Q: The target is a bacterial HAD family phosphatase: MNGPIKLLSTDFDGTLFAEFENPPIPERLQALIARLQGNGVKWVINTGREMSSLLEALARAGVTIEPDYLVLVEREIHCHNDSRYVPLDKWNAACTGAHAELFARVHADLPRLVEWINARYHAKIYEDAYSPFCLIAGNNGDADVIHAYLNEYSQTVPGLVVVRNDVYARFSHAAFNKGTALAEVTRRIGLNADDVFAIGDHLNDLPMLSTAYARFLGAPSNAVDAVKEAVRSQNGFVSRLSHGNGVAESIEHFLGQ

The starting minibinder is: MRIEYRLVNDDRIFHLVLEDGQLRLFKDDRVDTIITLDDDDADDVLKRILKVFRRFGFRVLKE

Computed backbone of the complex, before any changes:
């Protein structure tokens, strides 16, 4: 094994992938990851997206490299095996069970939370396959206030957290996030945090942007201030380059130094 | 015109529907992703999406 990094965990939107850039994932970064994979380094895309949404974006970006693992919906793990992505059944079943138990405890409170929000803000509140409570606020100012309210509620329910990304929020279980999923991948392949690089740009990345999970931490220039501060305070690297170019620079920083 | 594919990987089934310049991906009859396509690009974008799904181990079945 040729370098200090043996596992790469990369956020997707706003980190690897920039929708309005051309190409959305830099060829330089793809070549770098491919070379590292050729040397035995494992690569995880660690995203809040579902499989279909991720694959669509990879197709539009013209991606030719294959992650060794996927963390999807900030909780589920899939492993690349002979041209397929196979779910990690024990982890994913534990995740499903933990969320089902949690959401049963929350169910009776949801109408009152929805009423509080609807009385004050114009937000889309909906249920999806992963959470009985998902929200899209009209703007970040509204999202800030709504998140504070929901976070206060979450403190009354053991295991409940509110995952936030920009104007989006959802209920989730504290044991299943980008950080704990990364730790599970790390454990399964016989590595530890000293071998791991993690990079992200937004609040839902903070769980994995911890020296508890990854020794080498990065943030691209477009990362929100909270992420940059978390990375800096743990002796990580904040790139001056945005998105995928920032990812490449961050990886190279740790490999060359 | 409506073009539809089933994308199958073990216990996962996605439906990909191209209709009226929109490409919709469904999981369990719920819309997962919507892409608005320019008519010029529709066939090319569709082919690229199917290619990536095949690379990720999905069988592609035209409906």
């Amino acid at each position: 094994m040729n370098g200090p990094i043996k596992l790469l965990s990369t956020d997707f939107d706003g980190t690897l992938f920039a929708e309005f850039e051309n190409p959305p994932i830099p060829e330089r970064l793809q070549a770098l990851i491919a070379r590292l994979q050729g040397n035995g380094v494992k690569w995880v895309i660690n995203t809040g997206r579902e499989m279909s949404s991720l694959l669509e974006a990879l197709a539009r970006a013209g991606v030719t490299i294959e992650p060794d693992y996927l963390v999807l919906v900030e909780r589920e793990i899939h492993c690349h095996n002979d041209s397929r992505y196979v779910p990690l059944d024990k982890w994913n079943a534990a995740c499903t069970g933990a969320h089902a138990e949690l959401f049963a405890r929350v169910h009776a409170d949801l109408p009152r939370l929805v009423e509080w929000i609807n009385a004050r803000y114009h937000a889309k509140i909906y249920e999806d396959a992963y959470s009985p409570f998902c929200l899209i606020a009209g703007n970040n100012g509204d999202a800030d206030v709504i998140h504070a309210y929901l976070n206060e509620y979450s403190q009354t329910v053991p295991g409940l957290v509110v995952v936030r990304n920009d104007v989006y929020a959802r209920f989730s279980h504290a044991a299943f996030n980008k950080g704990t999923a990364l730790a599970e991948v790390t454990r399964r392949i016989g590595l530890n945090a000293d071998d791991v690089f993690a990079i992200g740009d937004h609040l839902n990345d903070l769980p994995m942007l911890s020296t508890a999970y990854a020794r080498f931490l990065g943030a691209p220039s477009n990362a929100v201030d909270a992420v940059k501060e978390a990375v800096r305070s743990q002796n990580g690297f904040v790139s001056r380059l945005s998105h995928g170019n920032g990812v490449a620079e961050s990886i190279e920083h740790f490999l060359g130094q | 015109m409506r073009i539809e594919y089933r994308l199958v990987n073990d216990d996962r089934i996605f439906h990909l529907v191209l209709e009226d310049g929109q490409l919709r991906l469904f999981k369990d009859d719920r819309v997962d992703t919507i892409i608005t396509l320019d008519d010029d690009d529709a066939d090319d974008v569709l082919k690229r999406i199917l290619k990536v799904f095949r690379r990720f181990g999905f069988r592609v079945l035209k409906e």

A: All structures and binding outcomes here are predictions from modeled complexes, not measurements.

Q: What does Leu25Ile do to the binder?

A: It ranks far higher and becomes the parent sequence. Both side chains rest against target Ser52 from strand 3. Elsewhere, binder Arg12 trades a hydrogen bond to target Tyr85's backbone for salt bridges with Glu50 and Glu76 and a hydrogen bond to Tyr130. Compact, beta-branched isoleucine suits strands, so it may help by settling the sheet against the target.

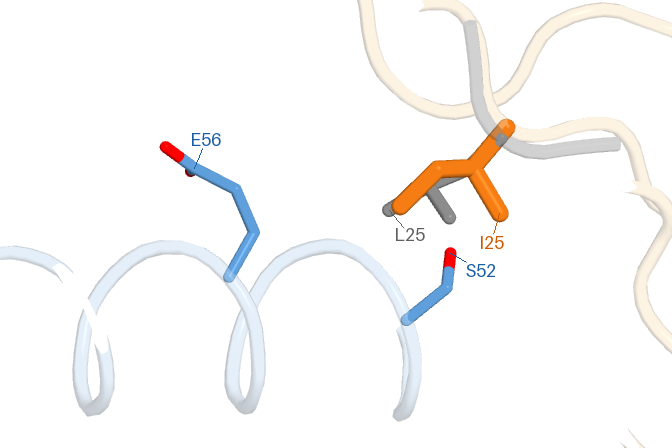
Leu25Ile is shown with the old side chain gray, the new one orange, and target Ser52 and Glu56 blue. Only one of the repeated predictions is pictured each time, with dashes for its possible hydrogen bonds; only those that persist from model to model count as bonds in the text.

Q: And Ile25Tyr at the same position?

A: That design is inferior by the score. Tyrosine reaches target Glu56 as well as Ser52, but binder Phe14 and Lys27 no longer lie against target Glu50, and binder Arg12 loses target Tyr130. The bulky ring may disturb its neighbors' fit.

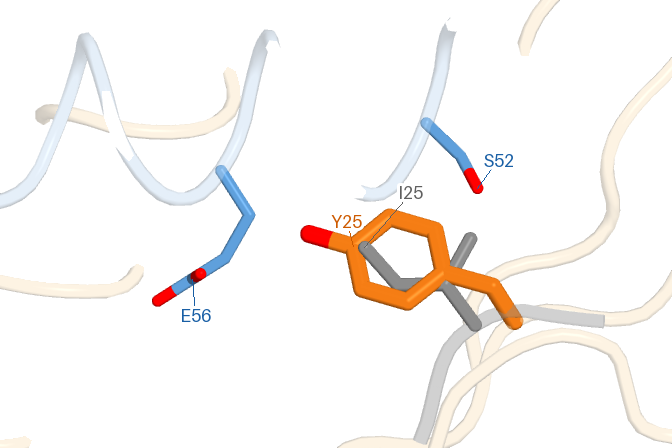
Ile25Tyr appears beside target Ser52 and Glu56.

Q: How does Lys27Ile/Arg30Asn/Asp32Glu fare?

A: The calculation strongly disfavors it and finds no reliable binding arrangement. In the parent's strands 3 and 4, Lys27 pairs with target Glu50 and hydrogen-bonds to Tyr130, Arg30 touches target Asp128, and Asp32 hydrogen-bonds to target Ser52 and Ser53's backbone. Disrupting this polar network is a plausible cause, though no single replacement can be blamed.

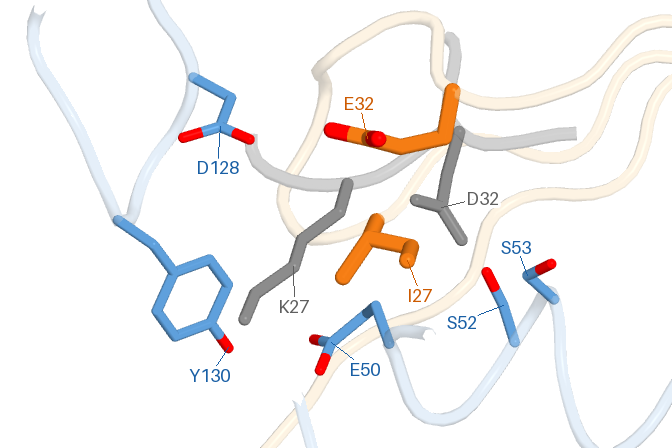
Asp32Glu and Lys27Ile are overlaid on the parent's pose near target Glu50, Ser52, Ser53 and Tyr130.

Q: What about Arg12Lys/Asp32Asn/Ile49Thr?

A: It ranks lower. On binder strand 2, Lys12 only grazes target His78, giving up arginine's salt bridges and hydrogen bonds. In the binder's helix, the smaller Thr49 scarcely reaches target Ala59, where isoleucine rests. Binder Asn32 hydrogen-bonds to target Glu50 and Ser52, but binder Lys27 loses its salt bridge.

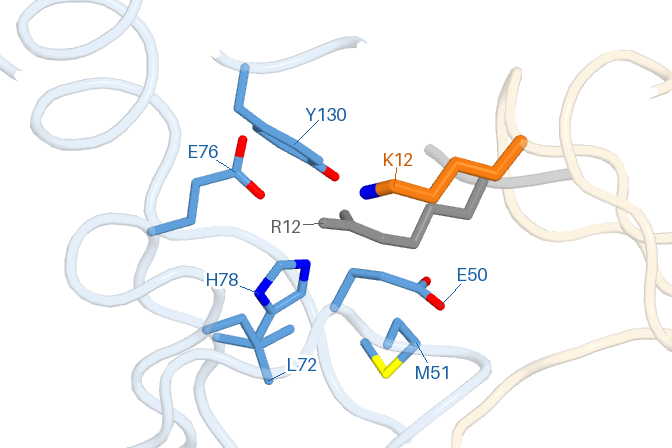
Arg12Lys is shown among target Glu50, Glu76, His78 and Tyr130.

Q: What happens with Phe14Leu/Asp28Thr/Ile35Glu?

A: By the model, this design is much less likely to bind. Binder Phe14 covers target Glu50, Met51 and Ser52, whereas leucine keeps only Ser52. Binder Thr28 loses a faint loop contact with target Ala129, and binder Glu35 leaves target Glu56, perhaps through charge repulsion. The whole binder shifts, and its Asp10 loses a salt bridge with target Arg84.

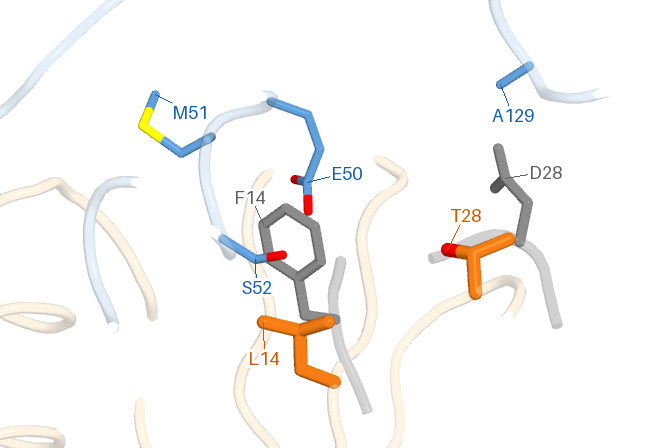
Phe14Leu and Asp28Thr appear with target Glu50, Met51, Ser52 and Ala129.

Q: And Phe14His/Asp32Tyr/Gly57Asp?

A: It ranks far lower, with no dependable placement. The binder's Phe14 ring becomes more polar, its small hydrogen-bonding Asp32 becomes bulky, and its loop loses a flexible glycine beside target Ser83 and Arg84. Any of these could be responsible.

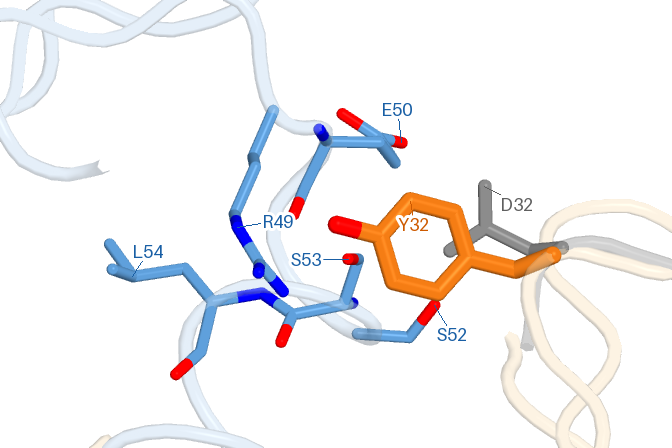
Asp32Tyr is overlaid on the parent's pose near target Glu50, Ser52 and Ser53.

Q: How does Arg12Lys/Lys27Arg/Asp32Asn compare?

A: It is predicted to be tolerated, ranking about level, so the parent sequence stays. Binder Lys12 and Arg27 lose the salt bridges at those positions and merely brush target His78 and Tyr130, respectively, while binder Asn32 hydrogen-bonds to target Glu50 and Ser52. Comparison with Arg12Lys/Asp32Asn/Ile49Thr suggests that either Ile49Thr is costly or Lys27Arg compensates in a way the contacts don't show.

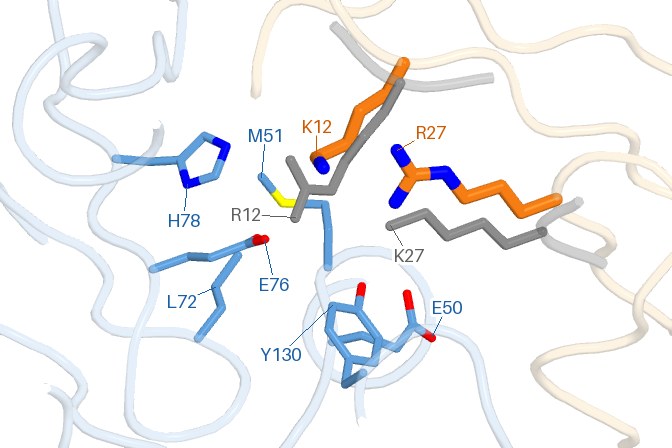
Arg12Lys and Lys27Arg are shown with target Glu50, Glu76, His78 and Tyr130.

Q: What does Phe53Trp do?

A: It is predicted to be severely damaging, leaving the binder's position uncertain. From the binder's helix, Phe53 sits against target Ser52 and Leu55. That space may be too tight for tryptophan's double ring.

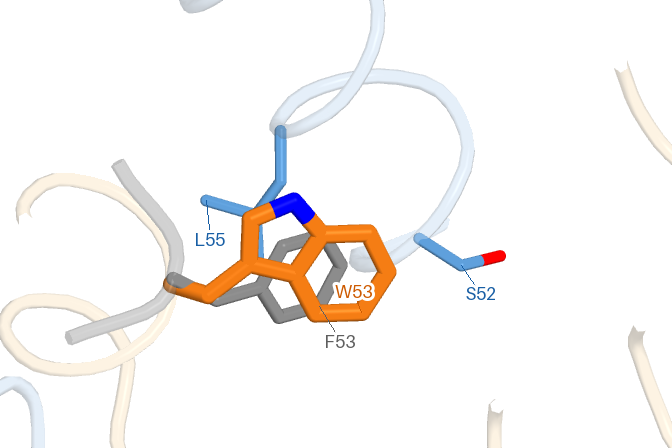
Phe53Trp appears beside target Ser52 and Leu55.

Q: What about Thr33Val/Arg55Gln/Phe56Met?

A: This design is far inferior by the score, and no trustworthy complex emerges. In the parent, Thr33 touches target Glu56, while Arg55 pairs with target Glu66 and hydrogen-bonds to the backbone of Val63 and Ile65. Binder Phe56 nestles among target Leu55, Leu58, Pro67, Leu70 and Tyr85. Neutral glutamine cannot keep the salt bridge, which may contribute.

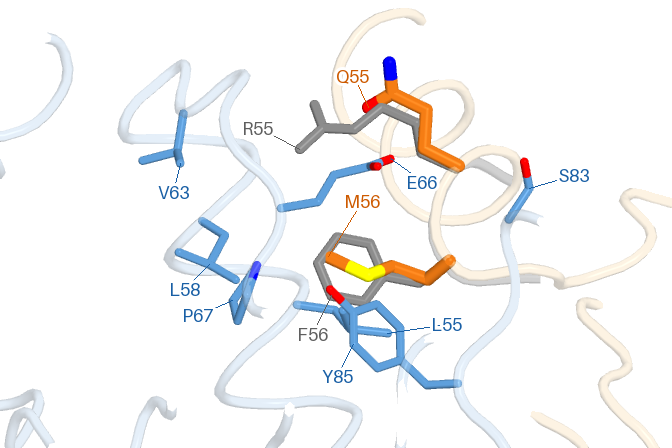
Phe56Met and Arg55Gln are shown near target Leu55, Leu58, Val63, Glu66 and Tyr85.

Q: And Phe56Ala alone?

A: The calculation rates it about the same, and the parent sequence is retained. Alanine keeps target Leu55 and Tyr85, adding a backbone hydrogen bond to the latter, but loses Leu58, Pro67 and Leu70. New contacts from binder Ile25 to target Glu56, and from binder Ile35 and Val45 to target Arg60, may offset the missing ring.

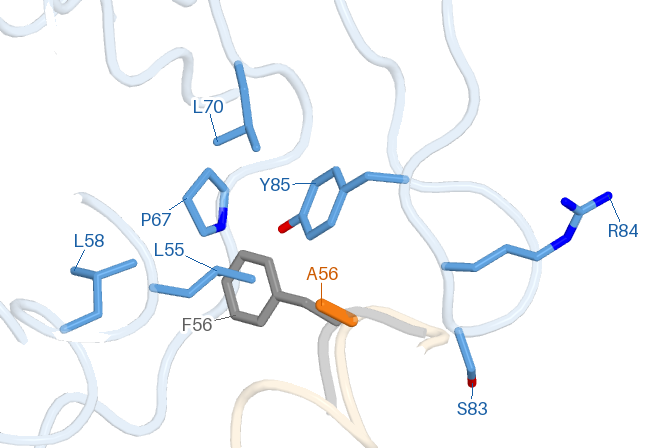
Phe56Ala appears among target Leu55, Leu58, Pro67, Leu70 and Tyr85.

Q: How does Asp10Asn/Ile25Met/Asp32Gly turn out?

A: It is heavily disfavored, and the model cannot place it with confidence. The binder gives up the charge that pairs with target Arg84, the branched side chain against target Ser52, and the carboxylate that hydrogen-bonds to that serine. Their separate costs are unknown.

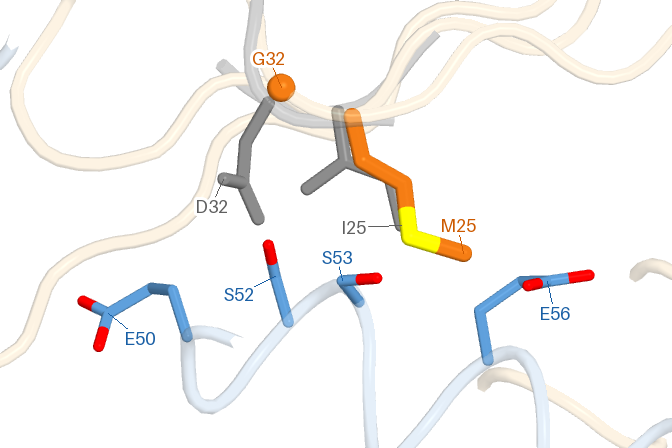
Asp32Gly and Ile25Met are overlaid on the parent's pose beside target Glu50, Ser52, Ser53 and Glu56.

Q: What is the effect of Arg48Ile?

A: The design ranks far lower. Arg48, in the binder's helix, hydrogen-bonds to the backbone of target Ala59, whereas isoleucine can only lean against that residue. Binder Arg12 also loses its links to target Glu50 and Tyr130. A long hydrogen-bond donor seems to suit this end of the target helix.

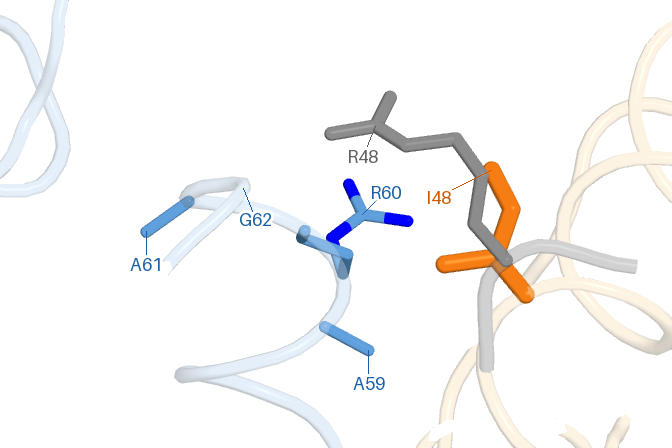
Arg48Ile is shown beside target Ala59, Arg60, Ala61 and Gly62.

Q: And Asp11Leu/Ile49Ala/Arg55Lys?

A: Binding is much less likely by the model, which settles on no convincing arrangement. Binder Leu11 cannot reproduce aspartate's side-chain hydrogen bond to target His78, and binder Ala49 offers less surface to target Ala59. Binder Lys55 keeps the charge but may not span the target backbone as arginine does. None is isolated as the cause.

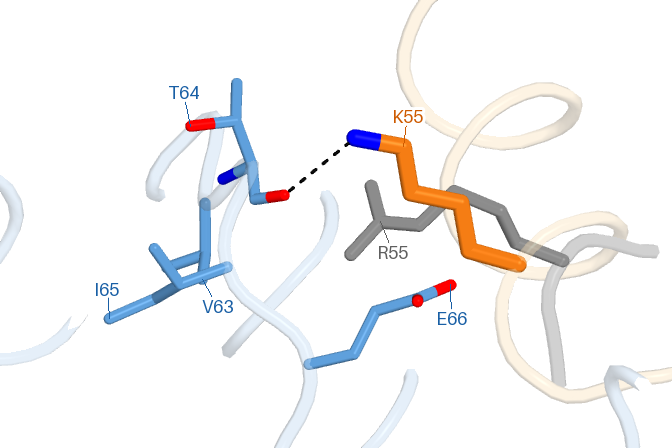
Arg55Lys appears with target Val63, Thr64, Ile65 and Glu66.

Q: What does Thr33Val do alone?

A: It is strongly favored by the calculation and becomes the parent sequence. On binder strand 4, valine keeps the contact with target Glu56 and adds Ser53. Exchanging a hydroxyl for a methyl preserves the branched shape and may fit the target helix more snugly, although the contacts hardly explain so large a gain. The poor ranking of Thr33Val/Arg55Gln/Phe56Met therefore probably involves its other replacements.

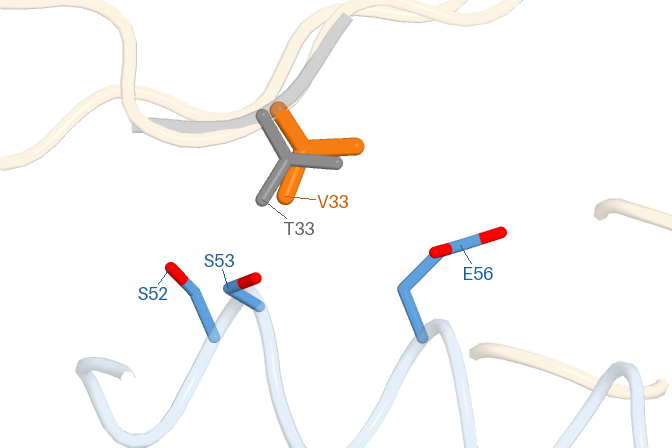
Thr33Val is shown beside target Ser52, Ser53 and Glu56.

Q: How does Phe14Tyr/Asp32Asn/Val52Thr fare?

A: It is superior by the score and is carried forward. Binder Tyr14 keeps its ring against target Met51 and Ser52 while adding hydrogen bonds to Glu50 and Ser52's backbone. Binder Asn32 turns a like-charge encounter with target Glu50 into a hydrogen bond. Binder Thr52 touches target Leu55 and Ala59, as valine does. Meanwhile, binder Arg12 regains target His78 but loses Glu50 and Tyr130. Neutral donors around Glu50 may explain the gain, but the credit belongs to the combination.

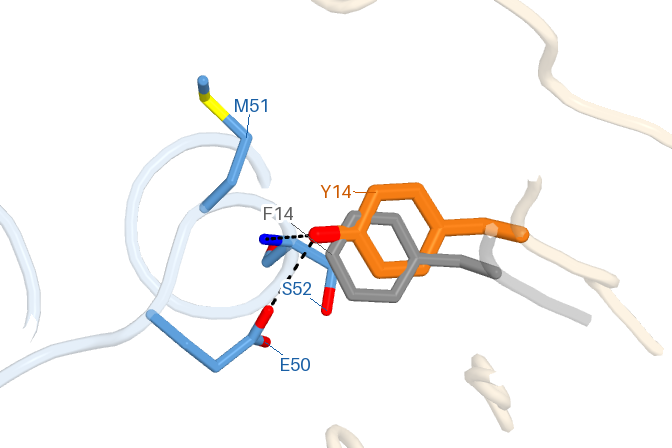
Phe14Tyr appears with target Glu50, Met51 and Ser52.

Q: Which design ranks highest overall?

A: Phe14Tyr/Leu25Ile/Asp32Asn/Thr33Val/Val52Thr ranks far above the start, with a confidently predicted interface: MRIEYRLVNDDRIYHLVLEDGQLRIFKDDRVNVIITLDDDDADDVLKRILKTFRRFGFRVLKE

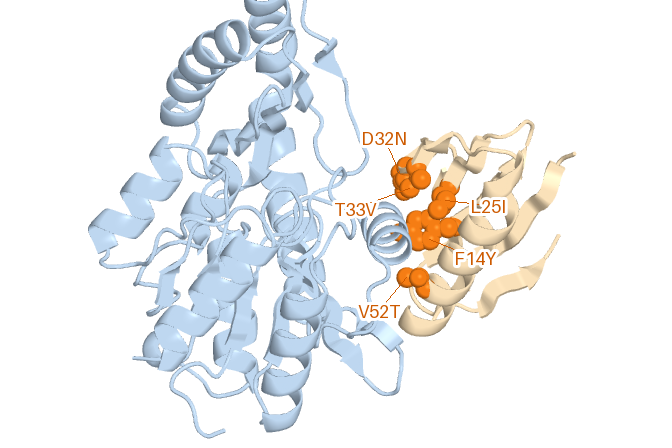
The final complex shows the target in pale blue, the binder in pale orange, and side chains changed from the start as orange spheres.

Q: What does this target want from a binder?

A: The predictions most clearly favor compact, beta-branched hydrophobic residues at binder positions 25 and 33, near the target helix beginning at Ser52. They also favor binder Tyr14 and Asn32 as neutral partners for target Glu50, at least together with binder Thr52.

In the binder's helix, they favor Arg48 for hydrogen bonding to the target backbone and Phe53 against target Leu55. Binder Asp10 and Arg55, facing target Arg84 and Glu66, look worth keeping, as do binder Asp11 and Ile49, though that evidence comes from combined replacements. The binder's Phe56 tolerates alanine despite its broad contacts, and its Arg12 tolerates lysine in one combination.

The calculation disfavors tyrosine at binder position 25, isoleucine at 48 and tryptophan at 53, along with combinations that put glutamate, tyrosine or glycine at 32.